User: How does this nanobody sit on its target, an RNase H-like domain-containing reverse transcriptase/retrotransposon-derived protein from Phytophthora rubi?

Target, possibly a single domain: MIWKGQENLDLRWIRAHKSFAKLKQKVAPTPILRHFQPELQPMVVVYANDWAISAALMQEHDAVFHPVMFASRTLKSNELNYGIVEKEVLALLQVLDLGHNLLVGREIKVLARYSTLAW

Starting nanobody: EVQLVESGGGLVQPGGSLRLSCAASGRTSGILEMGWFRQAPGKGRELVASIVWNSGNTYYPDSVEGRFTISRDNAKRMVYLQMNSLRAEDTAVYYCAALAVGYDGFFKDYWGQGTQVTVSS

This is the structural model for those sequences.
């Protein structure tokens, strides 16, 4: 159980990021990855649907969020019936594992797609 | 936007084979993962194969493993489902799906219209 990691989750961040999509819609026609910058706070955007989980590690530079890495995988048979919140947690764990060397010891903000559902 | 168009469905006898094709068009550079789903009458939609685009890692549920094979052709922006040793219970509408990320960093699902596969003697 990773109770210490929950202190790095800021659910208020989820509600604030509707305007992020509106502002960044014209940035580029294809995703362009930037190198990780240690001085910038990492943000993780998670996504889950009925069959897959995905996440993006992002950083804000000059008021614009840029992706640093993406991860995606198919849900396992025993994960398909999980609730959407559980699937989003799996997506977060995927990117924390993949980006471990970049993220260790850092405060991480998390944006979940379903922030609009309860908030 | 990504558009997906399936083809290759039809009527086949038990034990037979079919190959489904899914053509992806539009902004396909953001595709992260693709899959094939099926929905039989009165049942929910189920995943039957998927492929992570960059790694090529594939997934199959137990019900089709060893019989179905997903593959891709990056140059043609095509994904295929080879279905062998077909059984009556494989009868369903088959859908191609893509998980993609847009240029603003947001994730989206895309689905095709479906193609009917009927396995009957």
């Amino acid at each position: 159980m990773i109770w210490k990691g929950q202190e790095n989750l800021d659910l208020r961040w989820i509600r604030a990021h509707k305007s992020f999509a509106k502002l960044k819609q014209k940035v580029a026609p294809t995703p362009i990855l930037r190198h990780f910058q240690p001085e910038l706070q990492p943000m993780v955007v998670v996504y889950a649907n009925d069959w897959a989980i995905s996440a993006a590690l992002m950083q804000e530079h000059d008021a614009v969020f840029h992706p640093v890495m993406f991860a995606s995988r198919t849900l396992k048979s025993n994960e398909l019936n999980y609730g959407i919140v559980e699937k989003e947690v799996l997506a977060l764990l995927q990117v924390l594992d993949l980006g471990h060397n970049l993220l260790v010891g850092r405060e991480i903000k998390v944006l979940a797609r379903y922030s609009t559902l309860a908030w | 936007e990504v558009q997906l168009v399936e083809s290759g469905g039809g009527l086949v006898q038990p034990g037979g084979s079919l190959r489904l094709s899914c053509a992806a068009s539009g902004r396909t550079s953001g595709i992260l993962e693709m899959g094939w789903f099926r929905q039989a009458p009165g049942k929910g939609r189920e995943l039957v194969a998927s492929i992570v685009w960059n790694s090529g890692n594939t997934y199959y549920p137990d019900s089709v493993e060893g019989r179905f094979t997903i593959s891709r052709d990056n140059a043609k922006r095509m994904v295929y489902l080879q279905m062998n040793s077909l059984r009556a219970e494989d009868t369903a509408v088959y859908y191609c799906a893509a998980l993609a990320v847009g240029y603003d960093g947001f994730f989206k699902d895309y689905w095709g219209q479906g193609t009917q596969v009927t396995v009957s003697s």

Model: All structures and binding effects here are computed predictions, not laboratory measurements. Numbering is sequential along each chain, not by an antibody scheme.

The nanobody's E33, F37, L47, S50 and L99 gather around target W51. In CDR3, F107 lies across target strand residues V45, Y47, S54, A55, A56 and F70. Binder E33 hydrogen-bonds to target S72 and T74, and binder D109 to target Y47 and N49.

User: What does L32V/Y103G do?

Model: It outperforms the start in silico and becomes the baseline. In CDR1, V32 rests against target F70 and S72, which leucine only grazed. In CDR3, G103 gives up tyrosine's contact with target P29. Smaller residues may seat the loops better, though neither substitution is tested alone.

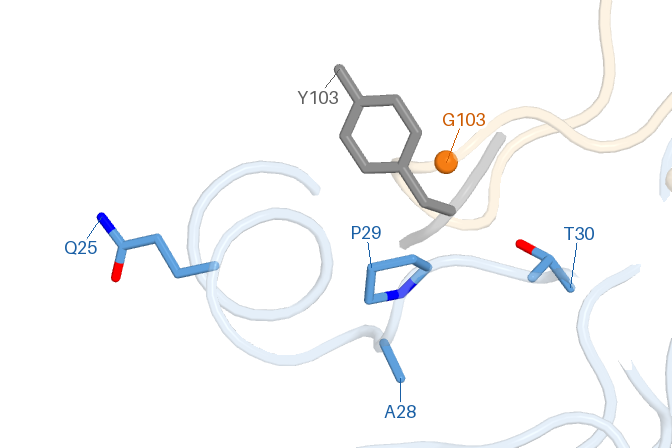
Y103G near target Q25, A28, P29 and T30, with the old side chain gray, the new orange and target residues blue. Only one of the repeated predictions is pictured each time, with dashes for its possible hydrogen bonds; a bond that most other predictions lack is treated as absent in the text.

User: And L99I, in CDR3?

Model: In silico it outperforms the baseline by a wide margin and is carried forward. Isoleucine keeps leucine's partners, target Y47 and W51, while binder L47 and F107 show added packing against target W51 and V45, respectively. Branching nearer the backbone may fit this aromatic patch better.

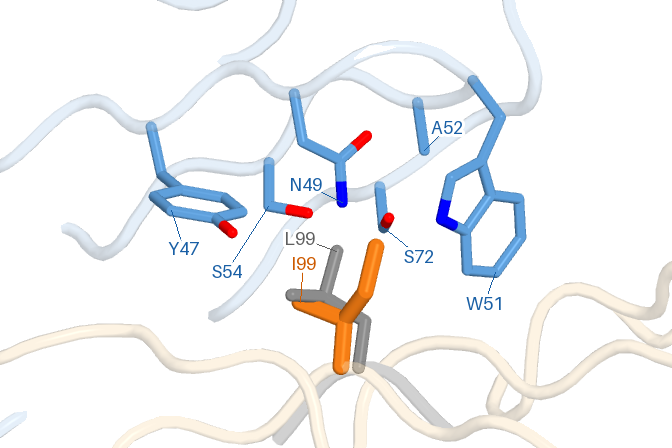
L99I beside target Y47, W51 and S54.

User: How about V32L/F107Y?

Model: This mutant underperforms badly in silico, with no reliable placement on the target. Leucine at 32 was compatible with the starting pose, so suspicion falls on tyrosine's hydroxyl, which may not suit the largely nonpolar target patch beneath F107.

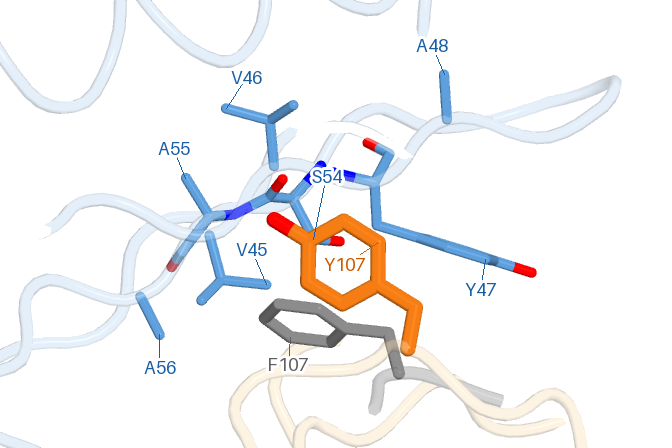
F107Y overlaid on the baseline pose, near target V45, Y47 and A56.

User: What about F106W/F107Y?

Model: It also underperforms heavily in silico, and its pose is uncertain. Binder F106 lay against target F20 and K24, where tryptophan may be too bulky. F107Y is common to both mutants, which suggests, without proving, that the hydroxyl is unwelcome.

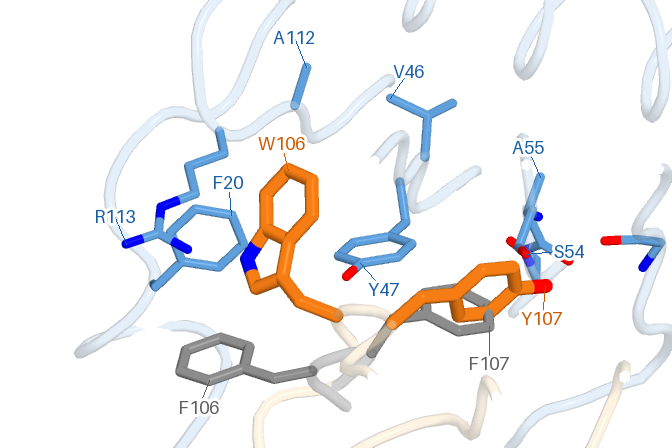
F106W/F107Y superimposed on the baseline pose, with target F20, Y47 and A56.

User: What happens with D109G?

Model: The mutant severely underperforms in silico, yielding no dependable complex. Glycine removes the CDR3 carboxylate that hydrogen-bonded to target Y47 and N49, and may also loosen the loop.

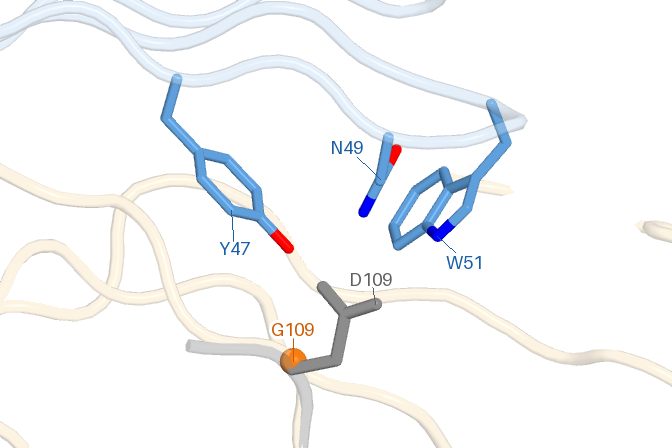
D109G overlaid on the baseline pose, beside target Y47, N49 and W51.

User: And G102D?

Model: It roughly matches the baseline in silico and is not kept. This CDR3 position goes from brushing target P31 to brushing V27, so it seems peripheral. Binder S29 and F106 pick up target P31 and L111, respectively, without evident benefit.

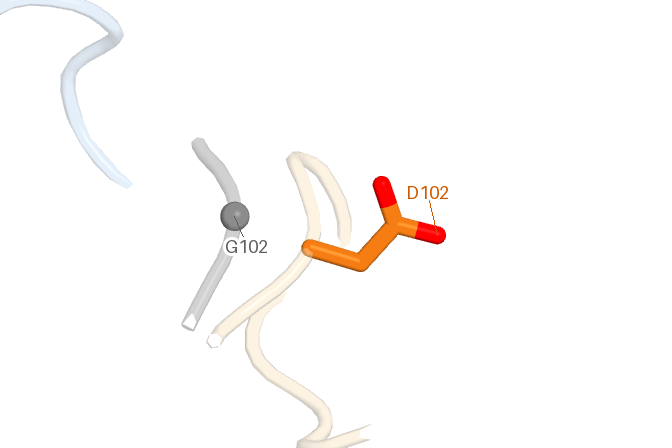
G102D, with no target residue close enough to draw.

User: How does E33K/D104N fare?

Model: It underperforms in silico. In CDR1, lysine still lies along target W51 and hydrogen-bonds to T74, but loses glutamate's bonds to target S72 and the backbone of R73 and T74. Binder V32 also loses target S72. Position 104 only skims the target either way.

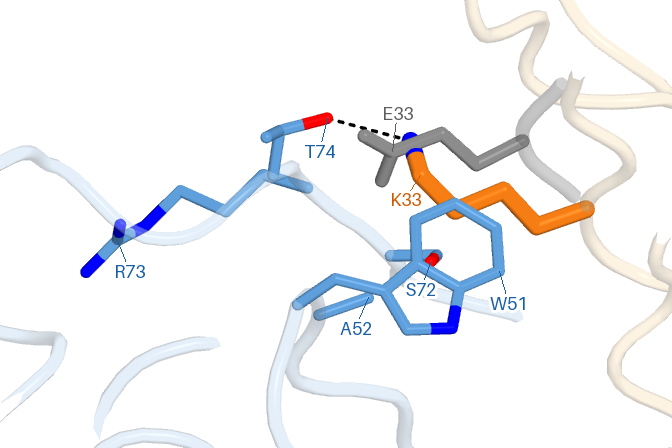
E33K among target W51, S72, R73 and T74.

User: What about G35D?

Model: In silico it underperforms sharply, and no convincing pose emerges. Binder G35 sits at the edge of target W51, so aspartate probably forces bulk and charge into a tight space.

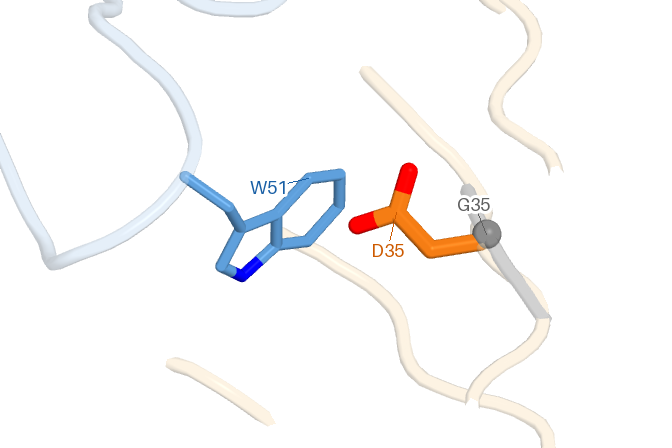
G35D superimposed on the baseline pose, next to target W51.

User: And G30P, in CDR1?

Model: It greatly underperforms in silico, leaving the docking unresolved. Binder G30 has no consistent target partner, so contacts don't explain this. Proline may forbid a backbone shape the loop needs.

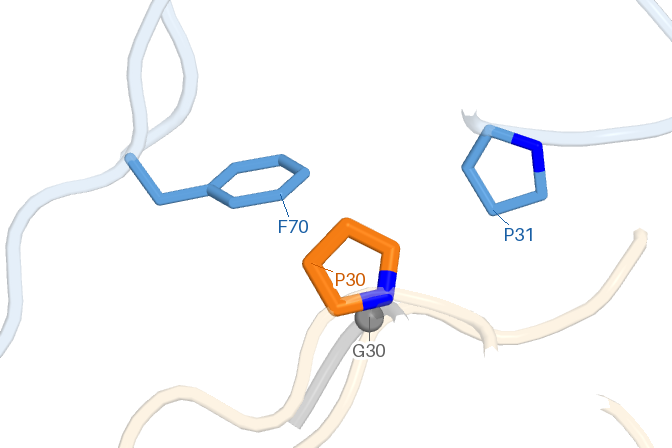
G30P overlaid on the baseline pose, near target P31 and F70.

User: What does E33R/G103Y do?

Model: The pair underperforms by a wide margin in silico, and the nanobody settles differently. Arginine hydrogen-bonds to target S72 but loses the bonds to R73 and T74. Binder Y103 finds no lasting partner, whereas glycine skimmed target V27, P29 and P31. Either substitution could be responsible.

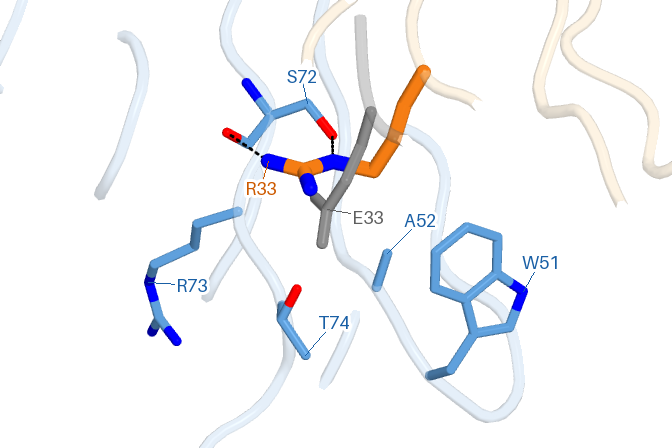
E33R with target W51, S72, R73 and T74.

User: And E33K alone?

Model: It underperforms in silico, so the earlier drop needs no help from D104N. Lysine adds contact with target A52, yet of glutamate's hydrogen bonds retains only the one to T74's side chain. The site seems to prefer an acceptor, and target R73 may disfavor a nearby positive charge.

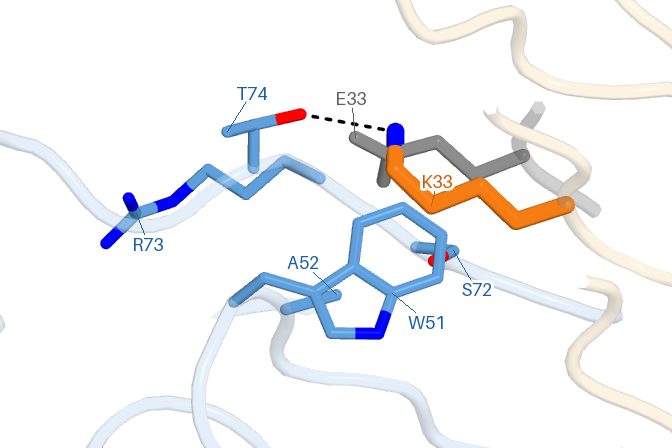
E33K beside target A52, S72, R73 and T74.

User: How about E33F/F106N?

Model: This mutant underperforms drastically in silico and cannot be placed with confidence. Phenylalanine cannot make E33's hydrogen bonds, and asparagine removes the ring that met target F20 and K24. Their effects can't be separated.

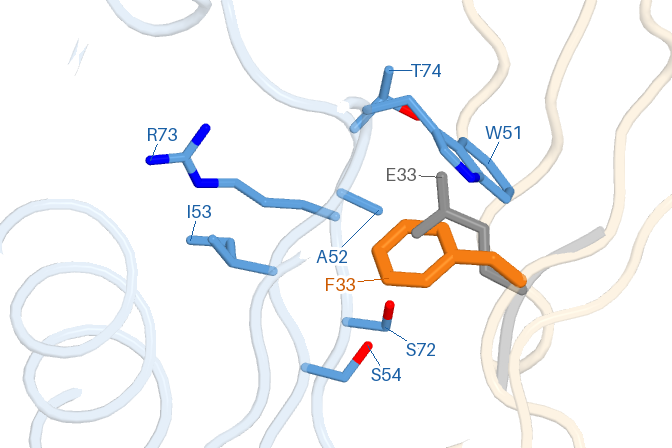
E33F overlaid on the baseline pose, near target W51, S72 and T74.

User: What about A97V/I99P?

Model: In silico it strongly underperforms, with no trustworthy pose. Valine enlarges a CDR3 residue bordering target W51, while proline replaces the isoleucine against target Y47 and W51. Crowding or a distorted loop could explain it.

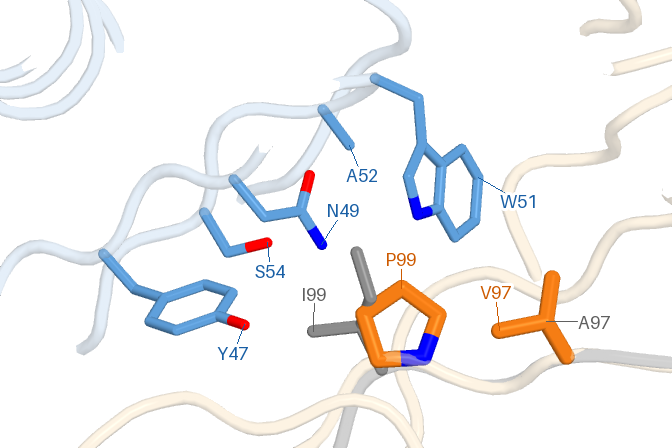
A97V/I99P superimposed on the baseline pose, by target Y47 and W51.

User: And I99E/F106G?

Model: It underperforms steeply in silico, and the binding mode is undefined. Glutamate brings charge to the patch formed by target Y47 and W51, while glycine removes the ring facing target F20 and K24. Both plausibly cost nonpolar packing.

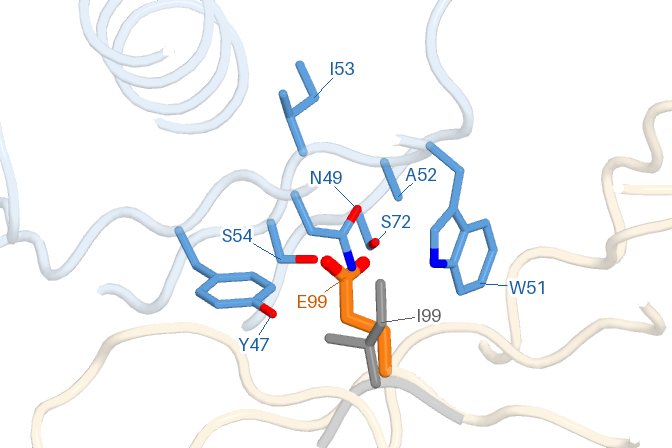
I99E overlaid on the baseline pose, among target Y47, N49 and W51.

User: What does V101L/K108Q do?

Model: It outperforms the baseline in silico and takes its place. The longer leucine keeps target F70 and reaches M58, while Q108 only brushes target Y47 and R113. Binder S29 meets target P31, and binder G103 forms a backbone-to-backbone hydrogen bond with target V27. Extra hydrophobic contact may help, as may removing a positive charge near R113, but neither is isolated.

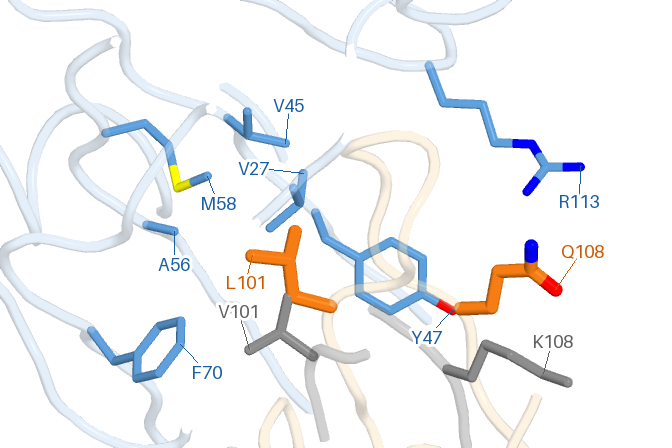
V101L/K108Q with target Y47, M58, F70 and R113.

User: And L101P?

Model: Against the new baseline, it underperforms in silico. Proline loses target M58 and merely grazes F70 and P31. The hydrogen bonds from binder R27 and G103 to the target's A28 and V27 backbone also disappear, suggesting a reshaped loop. Added packing by binder F106 and F107 does not compensate.

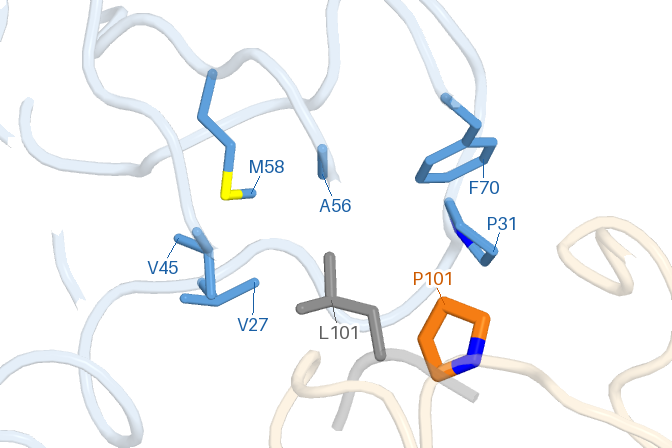
L101P near target P31, M58 and F70.

User: Which design comes out best overall?

Model: The one carrying L32V/L99I/V101L/Y103G/K108Q, which far outperforms the start in silico and has a confidently predicted interface.

Final nanobody: EVQLVESGGGLVQPGGSLRLSCAASGRTSGIVEMGWFRQAPGKGRELVASIVWNSGNTYYPDSVEGRFTISRDNAKRMVYLQMNSLRAEDTAVYYCAAIALGGDGFFQDYWGQGTQVTVSS

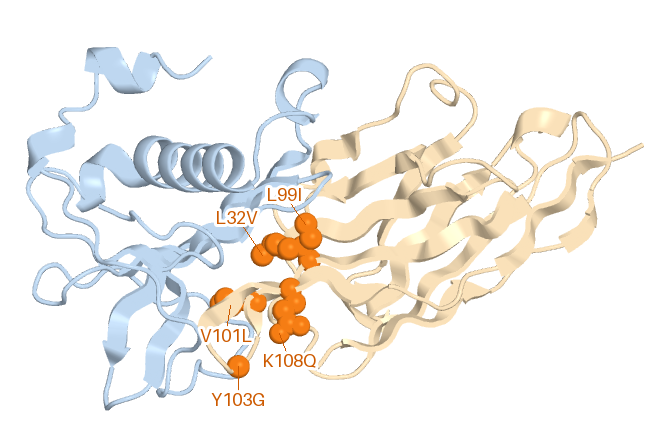
The final complex, target pale blue and binder pale orange, with side chains that differ from the start as orange spheres.

User: What does this target want from a binder?

Model: The predictions favor hydrophobic cover for its strands: isoleucine at binder 99 against target Y47 and W51, with framework F37 and L47 also meeting W51; phenylalanine at 107 over target V45, Y47 and S54 to A56; leucine at 101 against target M58 and F70; and valine at 32 against target F70 and S72. Binder F106 ends up against target K22 and L111. The support for V32, L101, F106 and F107 comes largely from paired substitutions.

They also favor acidic hydrogen-bond acceptors, with binder E33 facing target S72 to T74 and binder D109 facing target Y47, and glycine at binder 30, 35 and probably 103. They disfavor positive charge at 33, glycine at 109, aspartate at 35, proline at 30 or 101 and, less certainly, tyrosine at 107 and charge or proline at 99.